A phenylalanine on a loop between two strands was the most distinctive residue of this site, which lay on a bacterial DUF6504 domain-containing protein. The binder was a nanobody (VHH) of 121 residues. All structures and outcomes here were model predictions, not experimental results.

Target sequence: MEFESIEVSTRDEYKGAQEPISFVWRGEEHLIEQVVDRWYEGSIDSTRMPLVYFRVKTRQGEIFLIRCHELFRAWSIVV

Starting nanobody: QVQLVESGGRLVQTGGSLRLSCAASGDTSNVIAFGWFRQAPGKEREFVAAIQVGSGRTYYADSVAGRFTISRDNAKNTVALQMNSLKPEDTAIYYCAALSVDRRGSSSVYWGQGTQVTVSS

In silico complex, binder last:
Amino acid sequence: MEFESIEVSTRDEYKGAQEPISFVWRGEEHLIEQVVDRWYEGSIDSTRMPLVYFRVKTRQGEIFLIRCHELFRAWSIVV
Amino acid sequence: QVQLVESGGRLVQTGGSLRLSCAASGDTSNVIAFGWFRQAPGKEREFVAAIQVGSGRTYYADSVAGRFTISRDNAKNTVALQMNSLKPEDTAIYYCAALSVDRRGSSSVYWGQGTQVTVSS
């Protein structure tokens, strides 16, 4: 399992975790139709790396796993 | 390991400006973002600004948007925070931080020692 840095566009969420709406991976834009699952890794109550995983379905029907480091709003994709 | 050293914090008047600097050293090859955080006495550390290494995209807390600007000098491995229109509520210890993520997905946050900013009325 390997990770690559990506750029993700989000819908601004009032209550914290930002919902992804599209991402650019290897120069191509992928539009997200649905977030099919999401979960946290690590403790939300600690300064250690709160990570949010999103399993997303694109408008082309592809399934991707992307991850957000919430403190920096920095994203990566599992390849 | 990444080491971060902040500088530039001092006493300034309300309405004044101040530029903080953060020098990164060590193995920065996996650093994908830098950020500034601050902590006032008796409060939790709060996010101020971040910059992504690859895209250069920036992101700001609502409380500082339009007044603060984060920037990065790639050649010198330095990150800056330009703070304008300072208010007493900006008084805090300011910390530089770096997010490192390797190809296996292991992530670490590295913190500087902090630099004190005090804004007087």

Numbering ran sequentially along each chain, not by an antibody scheme. At the start, the binder's Ala33, Phe37, Ala97, Leu99 and Val109 surrounded that phenylalanine, the target's Phe72. CDR2 reached the target's Glu7 and Arg73, while CDR3 met its Glu2, Phe3, Arg67 and His69. Each candidate was built on the current lead, initially this design, and compared with it.

## Candidate 1

The F34Y/G35M/G105M variant was predicted to engage the target far less strongly than the current lead. No reliable pose emerged. In the lead, binder residues 34 and 35 grazed the target's Phe72, and the backbone of Gly105 in CDR3 hydrogen-bonded to its Arg67. Replacing two glycines with methionine may have crowded the interface or restricted the backbone, but no single edit could be blamed.

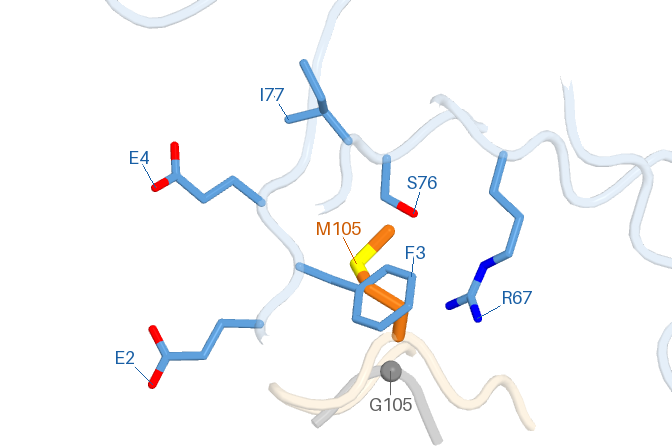
G105M laid onto the earlier pose near the target's Phe3, Arg67 and Ser76, with the old residue gray, the new side chain orange and target residues blue. Dashes in these pictures mark polar contacts in a single prediction; some don't hold up in repeat predictions, and the text doesn't count them.

## Candidate 2

G54R/Y59D probably left the binder holding the target more tightly, by the prediction, and it became the current lead. In CDR2, Gly54 had made no lasting contact, whereas Arg54 hydrogen-bonded to the backbone of the target's Ser5. Asp59 lay against the target's Arg73 as tyrosine had, now offering a complementary charge. The binder's Gln52 gained contacts with the target's Phe72 backbone and Ala74, and its Arg57 moved a backbone hydrogen bond from the target's Val8 to Arg73. Either edit could have contributed.

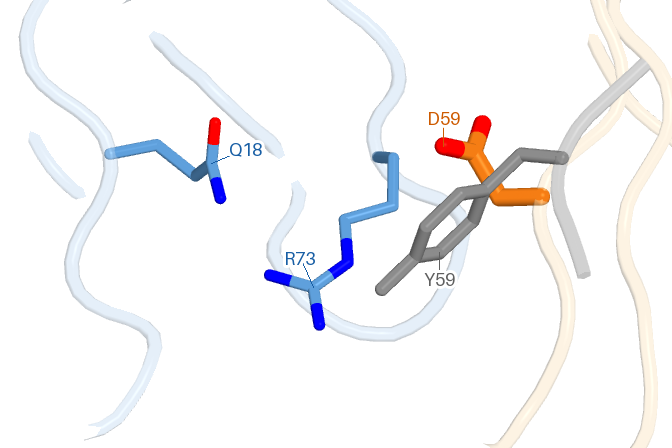
Y59D beside the target's Gln18 and Arg73.

## Candidate 3

Following R57K/L99V, the complex showed impaired predicted binding, and the lead stayed. The binder's Arg57 had formed a salt bridge with the target's Glu7 and a hydrogen bond to its Arg73 backbone. Lysine merely rested against Glu7 and bonded to the target's Val8 backbone instead. In CDR3, Val99 kept leucine's contacts with the target's His69 and Phe72. A new salt bridge from the binder's Asp59 to Arg73 evidently did not compensate for losing arginine's branched hydrogen-bond donors, leucine's reach, or both.

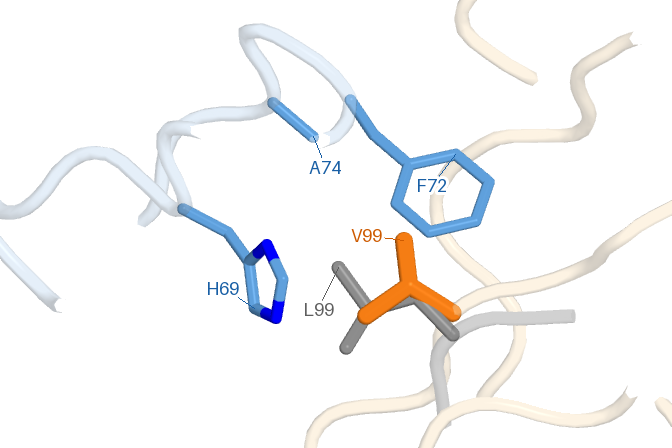
L99V with the target's His69, Phe72 and Ala74.

## Candidate 4

For R54S/R103F, predicted binding deteriorated relative to the current lead. The short Ser54 lost arginine's hydrogen bond to the target's Ser5. In CDR3, Phe103 leaned on the target's Glu2, but the salt bridge to it and the backbone pairing with the target's Phe3 were gone. An aromatic ring was plausibly a poor partner for an acid, though both edits removed polar contacts.

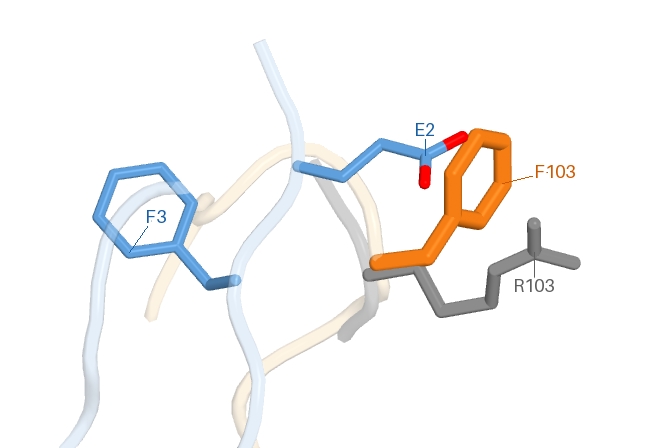
R103F near the target's Glu2 and Phe3.

## Candidate 5

Under D102K/R103K, interaction with the target was expected to be essentially unaffected, and the edits were not kept. Binder residue 102 only brushed the target's Phe3 with either charge. Lys103 preserved the backbone pairing with Phe3 but gave up the salt bridge to the target's Glu2, which the binder's Arg104 took over. That handover may have cushioned the change. The bond from the binder's Gly105 to the target's Arg67 vanished without apparent net cost.

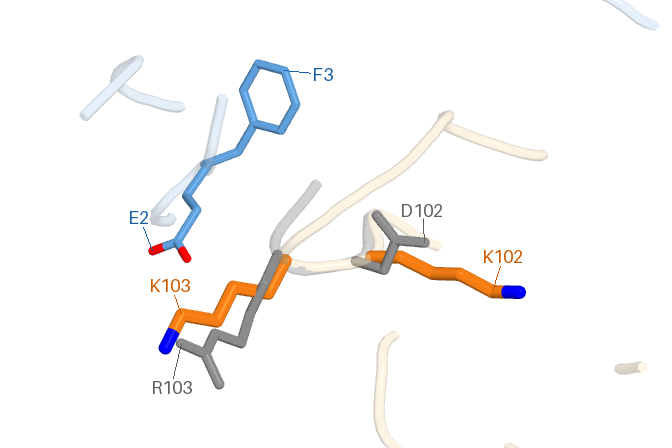
D102K/R103K beside the target's Glu2 and Phe3.

## Candidate 6

In the G35T/S55K/R103K variant, predicted recognition of the target was poorer. The binder's Thr35 pressed on the target's Phe72, which glycine had hardly reached, while its Phe37 and Ala50 lost contact with that ring. The added bulk may have displaced them. Lys55 lost serine's hydrogen bond to the target's Glu7, and Lys103 again lacked the salt bridge to its Glu2, this time with no neighbour taking over.

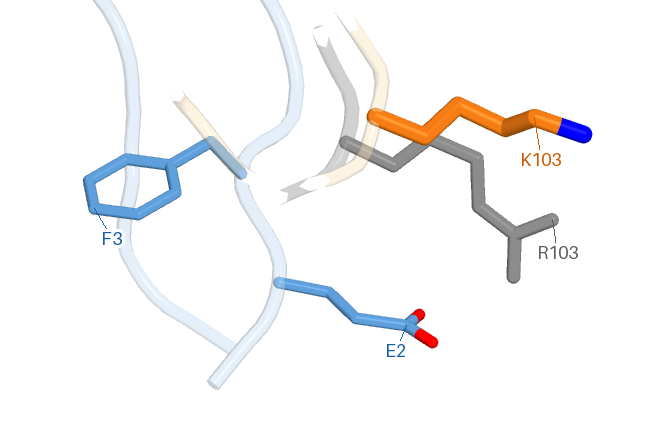
R103K with the target's Glu2 and Phe3.

## Candidate 7

The R54S/R57E variant engaged the target less strongly than the current lead in the model. Ser54 again gave up the bond to the target's Ser5. Glu57 lost both of arginine's polar contacts and put a negative charge beside the target's Glu7, which also lost its hydrogen bond from the binder's Ser55. Repulsion was a likely contributor, and a salt bridge between the binder's Asp59 and the target's Arg73 did not offset the losses.

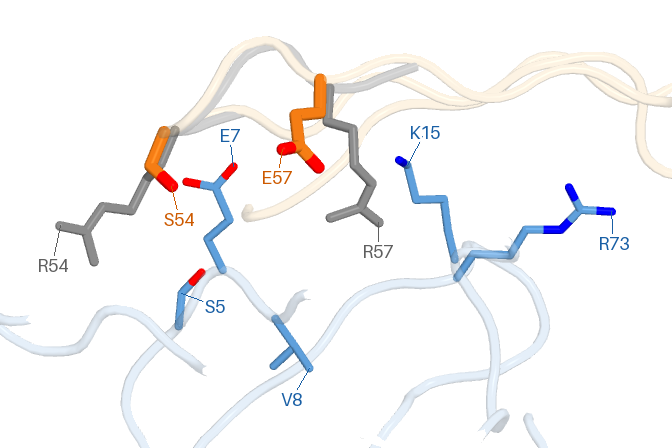
R54S/R57E near the target's Ser5, Glu7 and Arg73.

## Candidate 8

Q52W/R57Y probably left the binder far less tightly bound, as modelled, and no dependable pose was found. In the lead, the binder's Gln52 and Arg57 hydrogen-bonded to the backbone of the target's Phe72 and Arg73, respectively. Two bulky aromatic side chains presumably could not reproduce that polar fit.

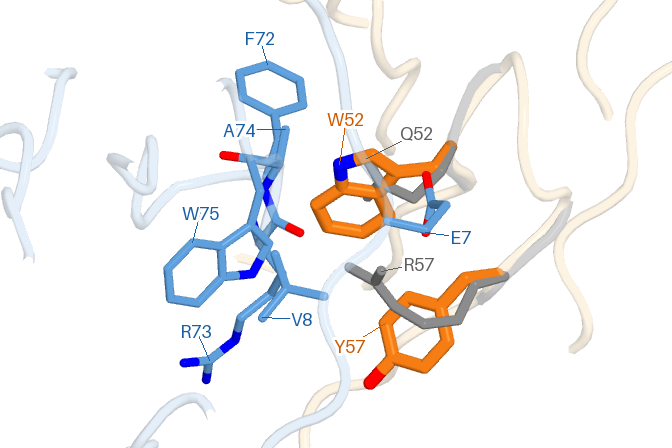
Q52W/R57Y laid onto the earlier pose beside the target's Glu7, Phe72, Arg73 and Ala74.

## Candidate 9

Following F34L/G105N/S106Q, the complex showed weaker computed binding, and the pose shifted. Leu34, like phenylalanine, only skimmed the target's Phe72. Asn105 traded glycine's backbone bond to the target's Arg67 for contact with its Glu41, and Gln106 grazed its Gly42 where serine had been free. Across the interface, the binder's Gln52 and Ser55 lost their hydrogen bonds. A side chain at 105 may have levered the binder out of position.

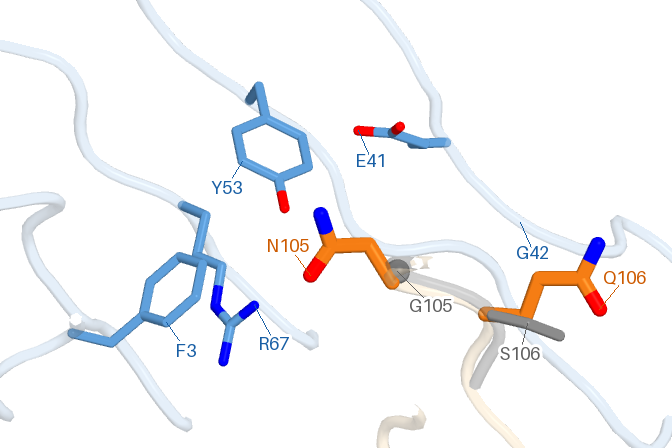
G105N/S106Q near the target's Glu41, Gly42 and Arg67, with the old binder laid onto the new pose.

## Candidate 10

For R104S/S107V, predicted binding improved, and this became the current lead. Binder residue 104 stayed in slight contact with the target's Met1 and Phe3. Ser107 had only brushed the target's His69, whereas Val107 packed against its Leu51. This hydrophobic pairing in CDR3 was the likelier source of the gain, although the edits were not separated.

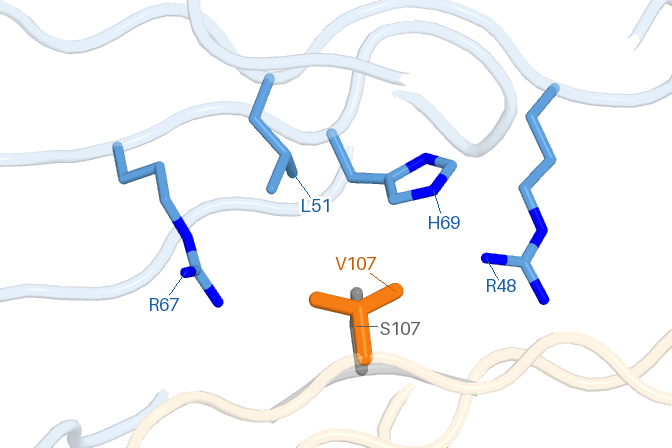
S107V among the target's Arg48, Leu51, Arg67 and His69.

## Candidate 11

Under N30D/F34D, interaction with the target was predicted to be about the same, so the lead stayed. In CDR1, residue 30 remained out of steady contact, and residue 34 only grazed the target's Phe72 whether aromatic or acidic. Neither side chain seemed to matter much at the interface. The binder's Asp59 again formed a salt bridge to the target's Arg73.

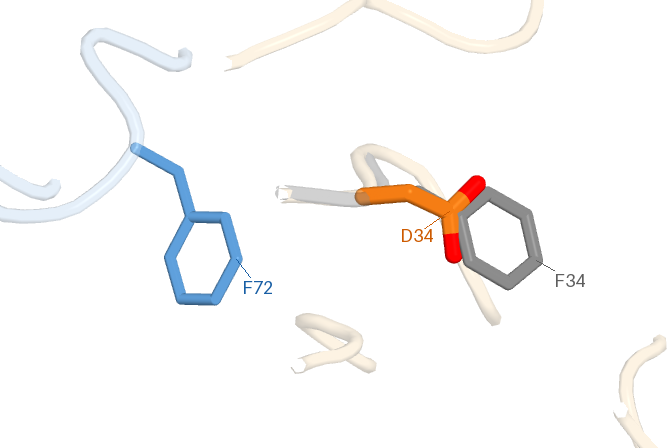
F34D near the target's Phe72.

## Candidate 12

In the D59Y/S104R/V107S variant, modelled recognition of the target was much poorer. All three edits restored starting residues. Tyr59 hardly met the target's Arg73, Ser107 lost valine's packing on its Leu51, and Arg104 remained marginal. The binder's Gln52 also lost contact with the target's Ala74, and its Arg57 lost the bond to the Arg73 backbone. Only G54R remained of the earlier edits, which suggested that it could not sustain the gains alone.

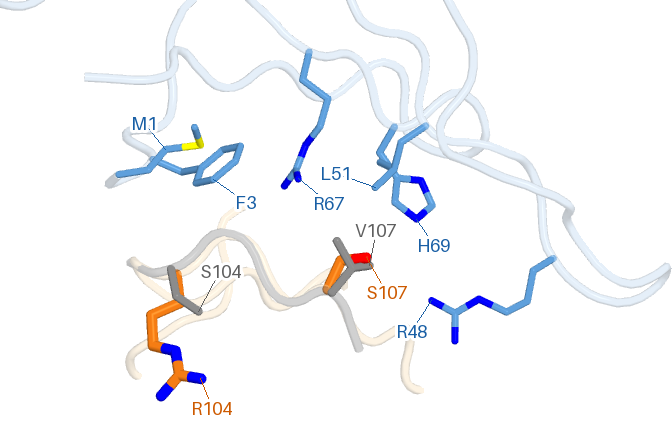
S104R/V107S with the target's Met1, Phe3, Leu51 and His69.

## Candidate 13

The F34D/V101R/S108T variant was predicted to engage the target more strongly than the current lead, and replaced it. In CDR3, Val101 had scarcely reached the target's Arg67 and Ser76. Arg101 lay along the target's Phe3 and Glu4 and hydrogen-bonded to the Phe3 backbone, Ser5 and Ser76. The binder's Val107 also gained contact with the target's His69, and its Trp111 with Leu71. Since Asp34 stayed marginal and Thr108, like serine, made no steady contact, arginine's length and multiple donors were the probable cause.

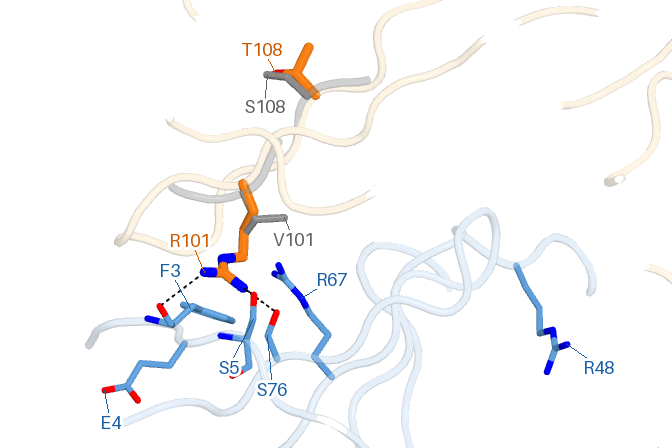
V101R/S108T with the target's Phe3, Glu4, Ser5, Arg67 and Ser76.

## Candidate 14

D59Y/V107Q probably left the binder holding the target much less tightly, according to the model. Tyr59 still lay against the target's Arg73, but the binder's Phe47 and Arg57 lost their contacts with that residue. Gln107 kept the target's His69 but left Leu51 for Arg67. The binder's Arg101 lost its bond to the target's Phe3 backbone and sat close to the like-charged Arg67. As in candidate 12, tyrosine at 59 came with a polar residue at 107, so their costs could not be separated.

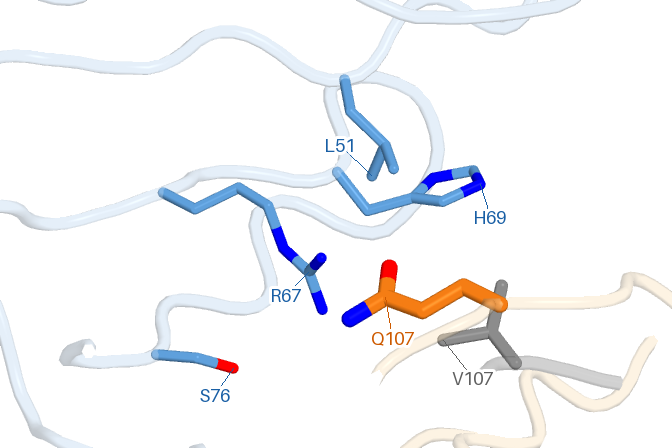
V107Q beside the target's Leu51, Arg67 and His69.

## Candidate 15

Following A98E/L99Y/R101N, the complex showed greatly impaired predicted binding. Glu98 was as marginal as alanine, and Tyr99 added the target's Ala74 to leucine's contacts. Asn101 touched the target's Phe3 and bonded to its Arg67, but lost all of arginine's hydrogen bonds, probably because it was too short. The binder's Arg103 also lost its backbone pairing with Phe3, and its Val107 lost the target's His69.

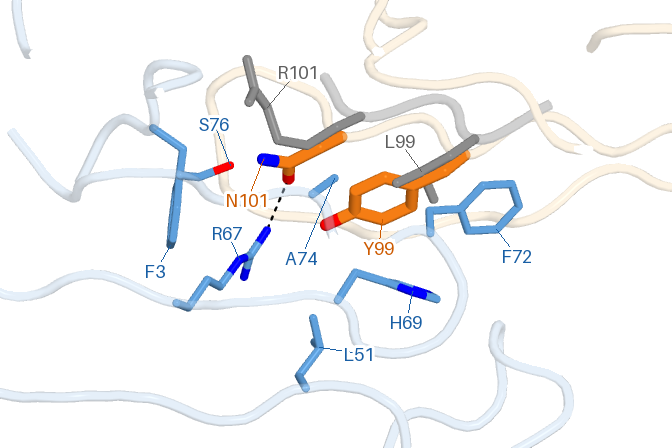
L99Y/R101N among the target's Phe3, Arg67, His69, Phe72 and Ala74.

## Candidate 16

For A98V/S104Y, predicted binding persisted largely unchanged, and the lead stayed. The binder's Val98 only skimmed the target's Phe72, and Tyr104 its Met1 and Phe3, as their predecessors had. The extra bulk apparently found nothing to fill.

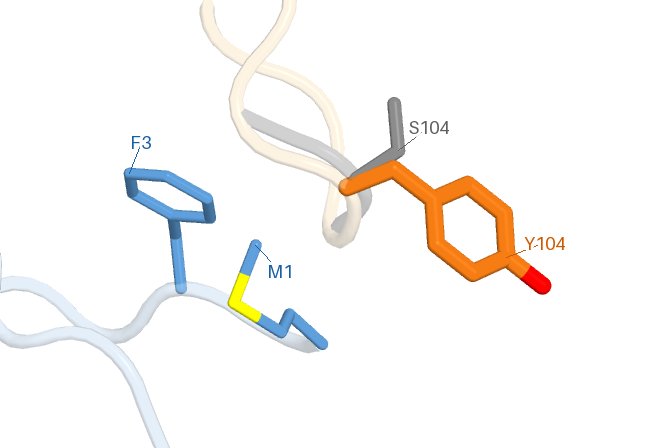
S104Y near the target's Met1 and Phe3.

## Candidate 17

Under L99I/R101H/S104L, interaction with the target was predicted to be strongly disfavoured. Ile99 kept leucine's partners, and Leu104 stayed peripheral. His101 retained contact with the target's Phe3 and a bond to its Ser76, but no longer reached Glu4 or bonded to Ser5 or the Phe3 backbone. The binder's Phe47, Val107 and Trp111 also lost packing. The shorter side chain at 101 was a likely cause, though a branch near the backbone at 99 may have contributed.

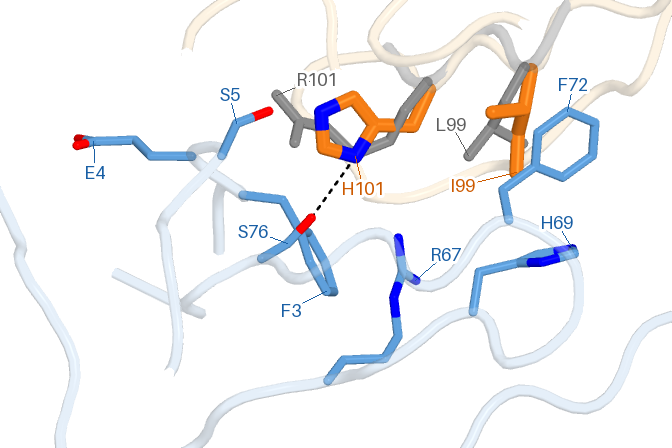
L99I/R101H with the target's Phe3, Ser5, His69, Phe72 and Ser76.

## Candidate 18

In the D34G/S55G variant, computed recognition of the target was essentially intact, and the edits were not kept. The binder's Gly34 remained marginal, while Gly55 gave up serine's hydrogen bond and packing with the target's Glu7. The binder's Arg57 lost its salt bridge to Glu7 too, and its Trp111 left the target's Leu71. These contacts therefore seemed less important than they looked.

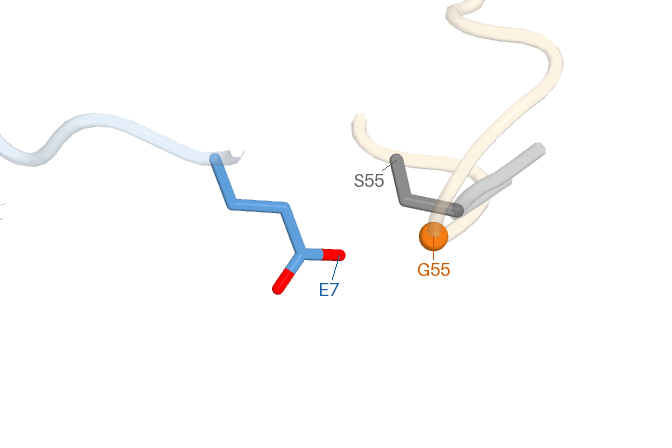
S55G beside the target's Glu7.

## The resulting design

Candidate 13 was the best overall, with a confidently modelled interface and far better predicted binding than the start. It carried F34D/G54R/Y59D/V101R/R104S/S107V/S108T.

Final sequence: QVQLVESGGRLVQTGGSLRLSCAASGDTSNVIADGWFRQAPGKEREFVAAIQVRSGRTDYADSVAGRFTISRDNAKNTVALQMNSLKPEDTAIYYCAALSRDRSGSVTVYWGQGTQVTVSS

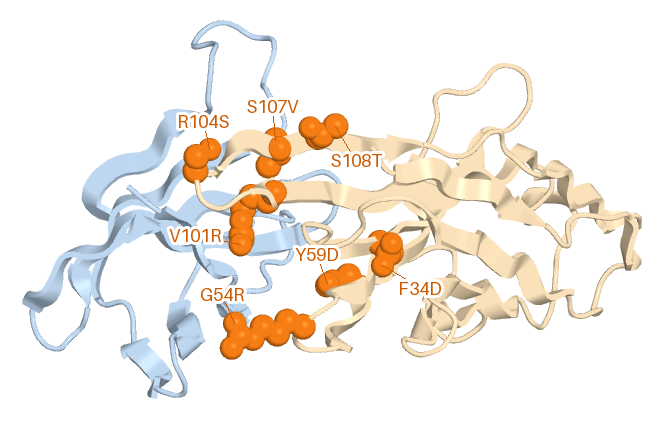
The whole final complex, with the target pale blue, the binder pale orange and side chains that differ from the start as orange spheres.

## What this target wanted

The predictions favoured a close, mostly hydrophobic enclosure for the target's Phe72, formed by the binder's Ala33, Phe37, Ala50, Ala97, Leu99 and Val109, with glycine leaving room at 35. They also favoured a compact hydrophobic residue, valine, at binder position 107 against the target's Leu51 and His69.

Around this core, they favoured polar groups that reached the target's backbone: the binder's Gln52 to Phe72, Arg57 to Arg73, and Arg101 to Phe3, the last also bonding to Ser5 and Ser76. The binder's Arg103 added backbone pairing with Phe3, and aspartate was preferred at 59 beside the target's Arg73. The binder's Arg54 was retained, but its bond to Ser5 was not among the final contacts. Binder positions 30, 34, 98, 102 and 104 looked tolerant.

Mostly on the evidence of combined edits, the predictions argued against bulk at binder positions 35 and 105, aromatics at 52, 57, 59 and 103, an acid facing the target's Glu7, replacing Leu99, shortening Arg101, and polar side chains at 107.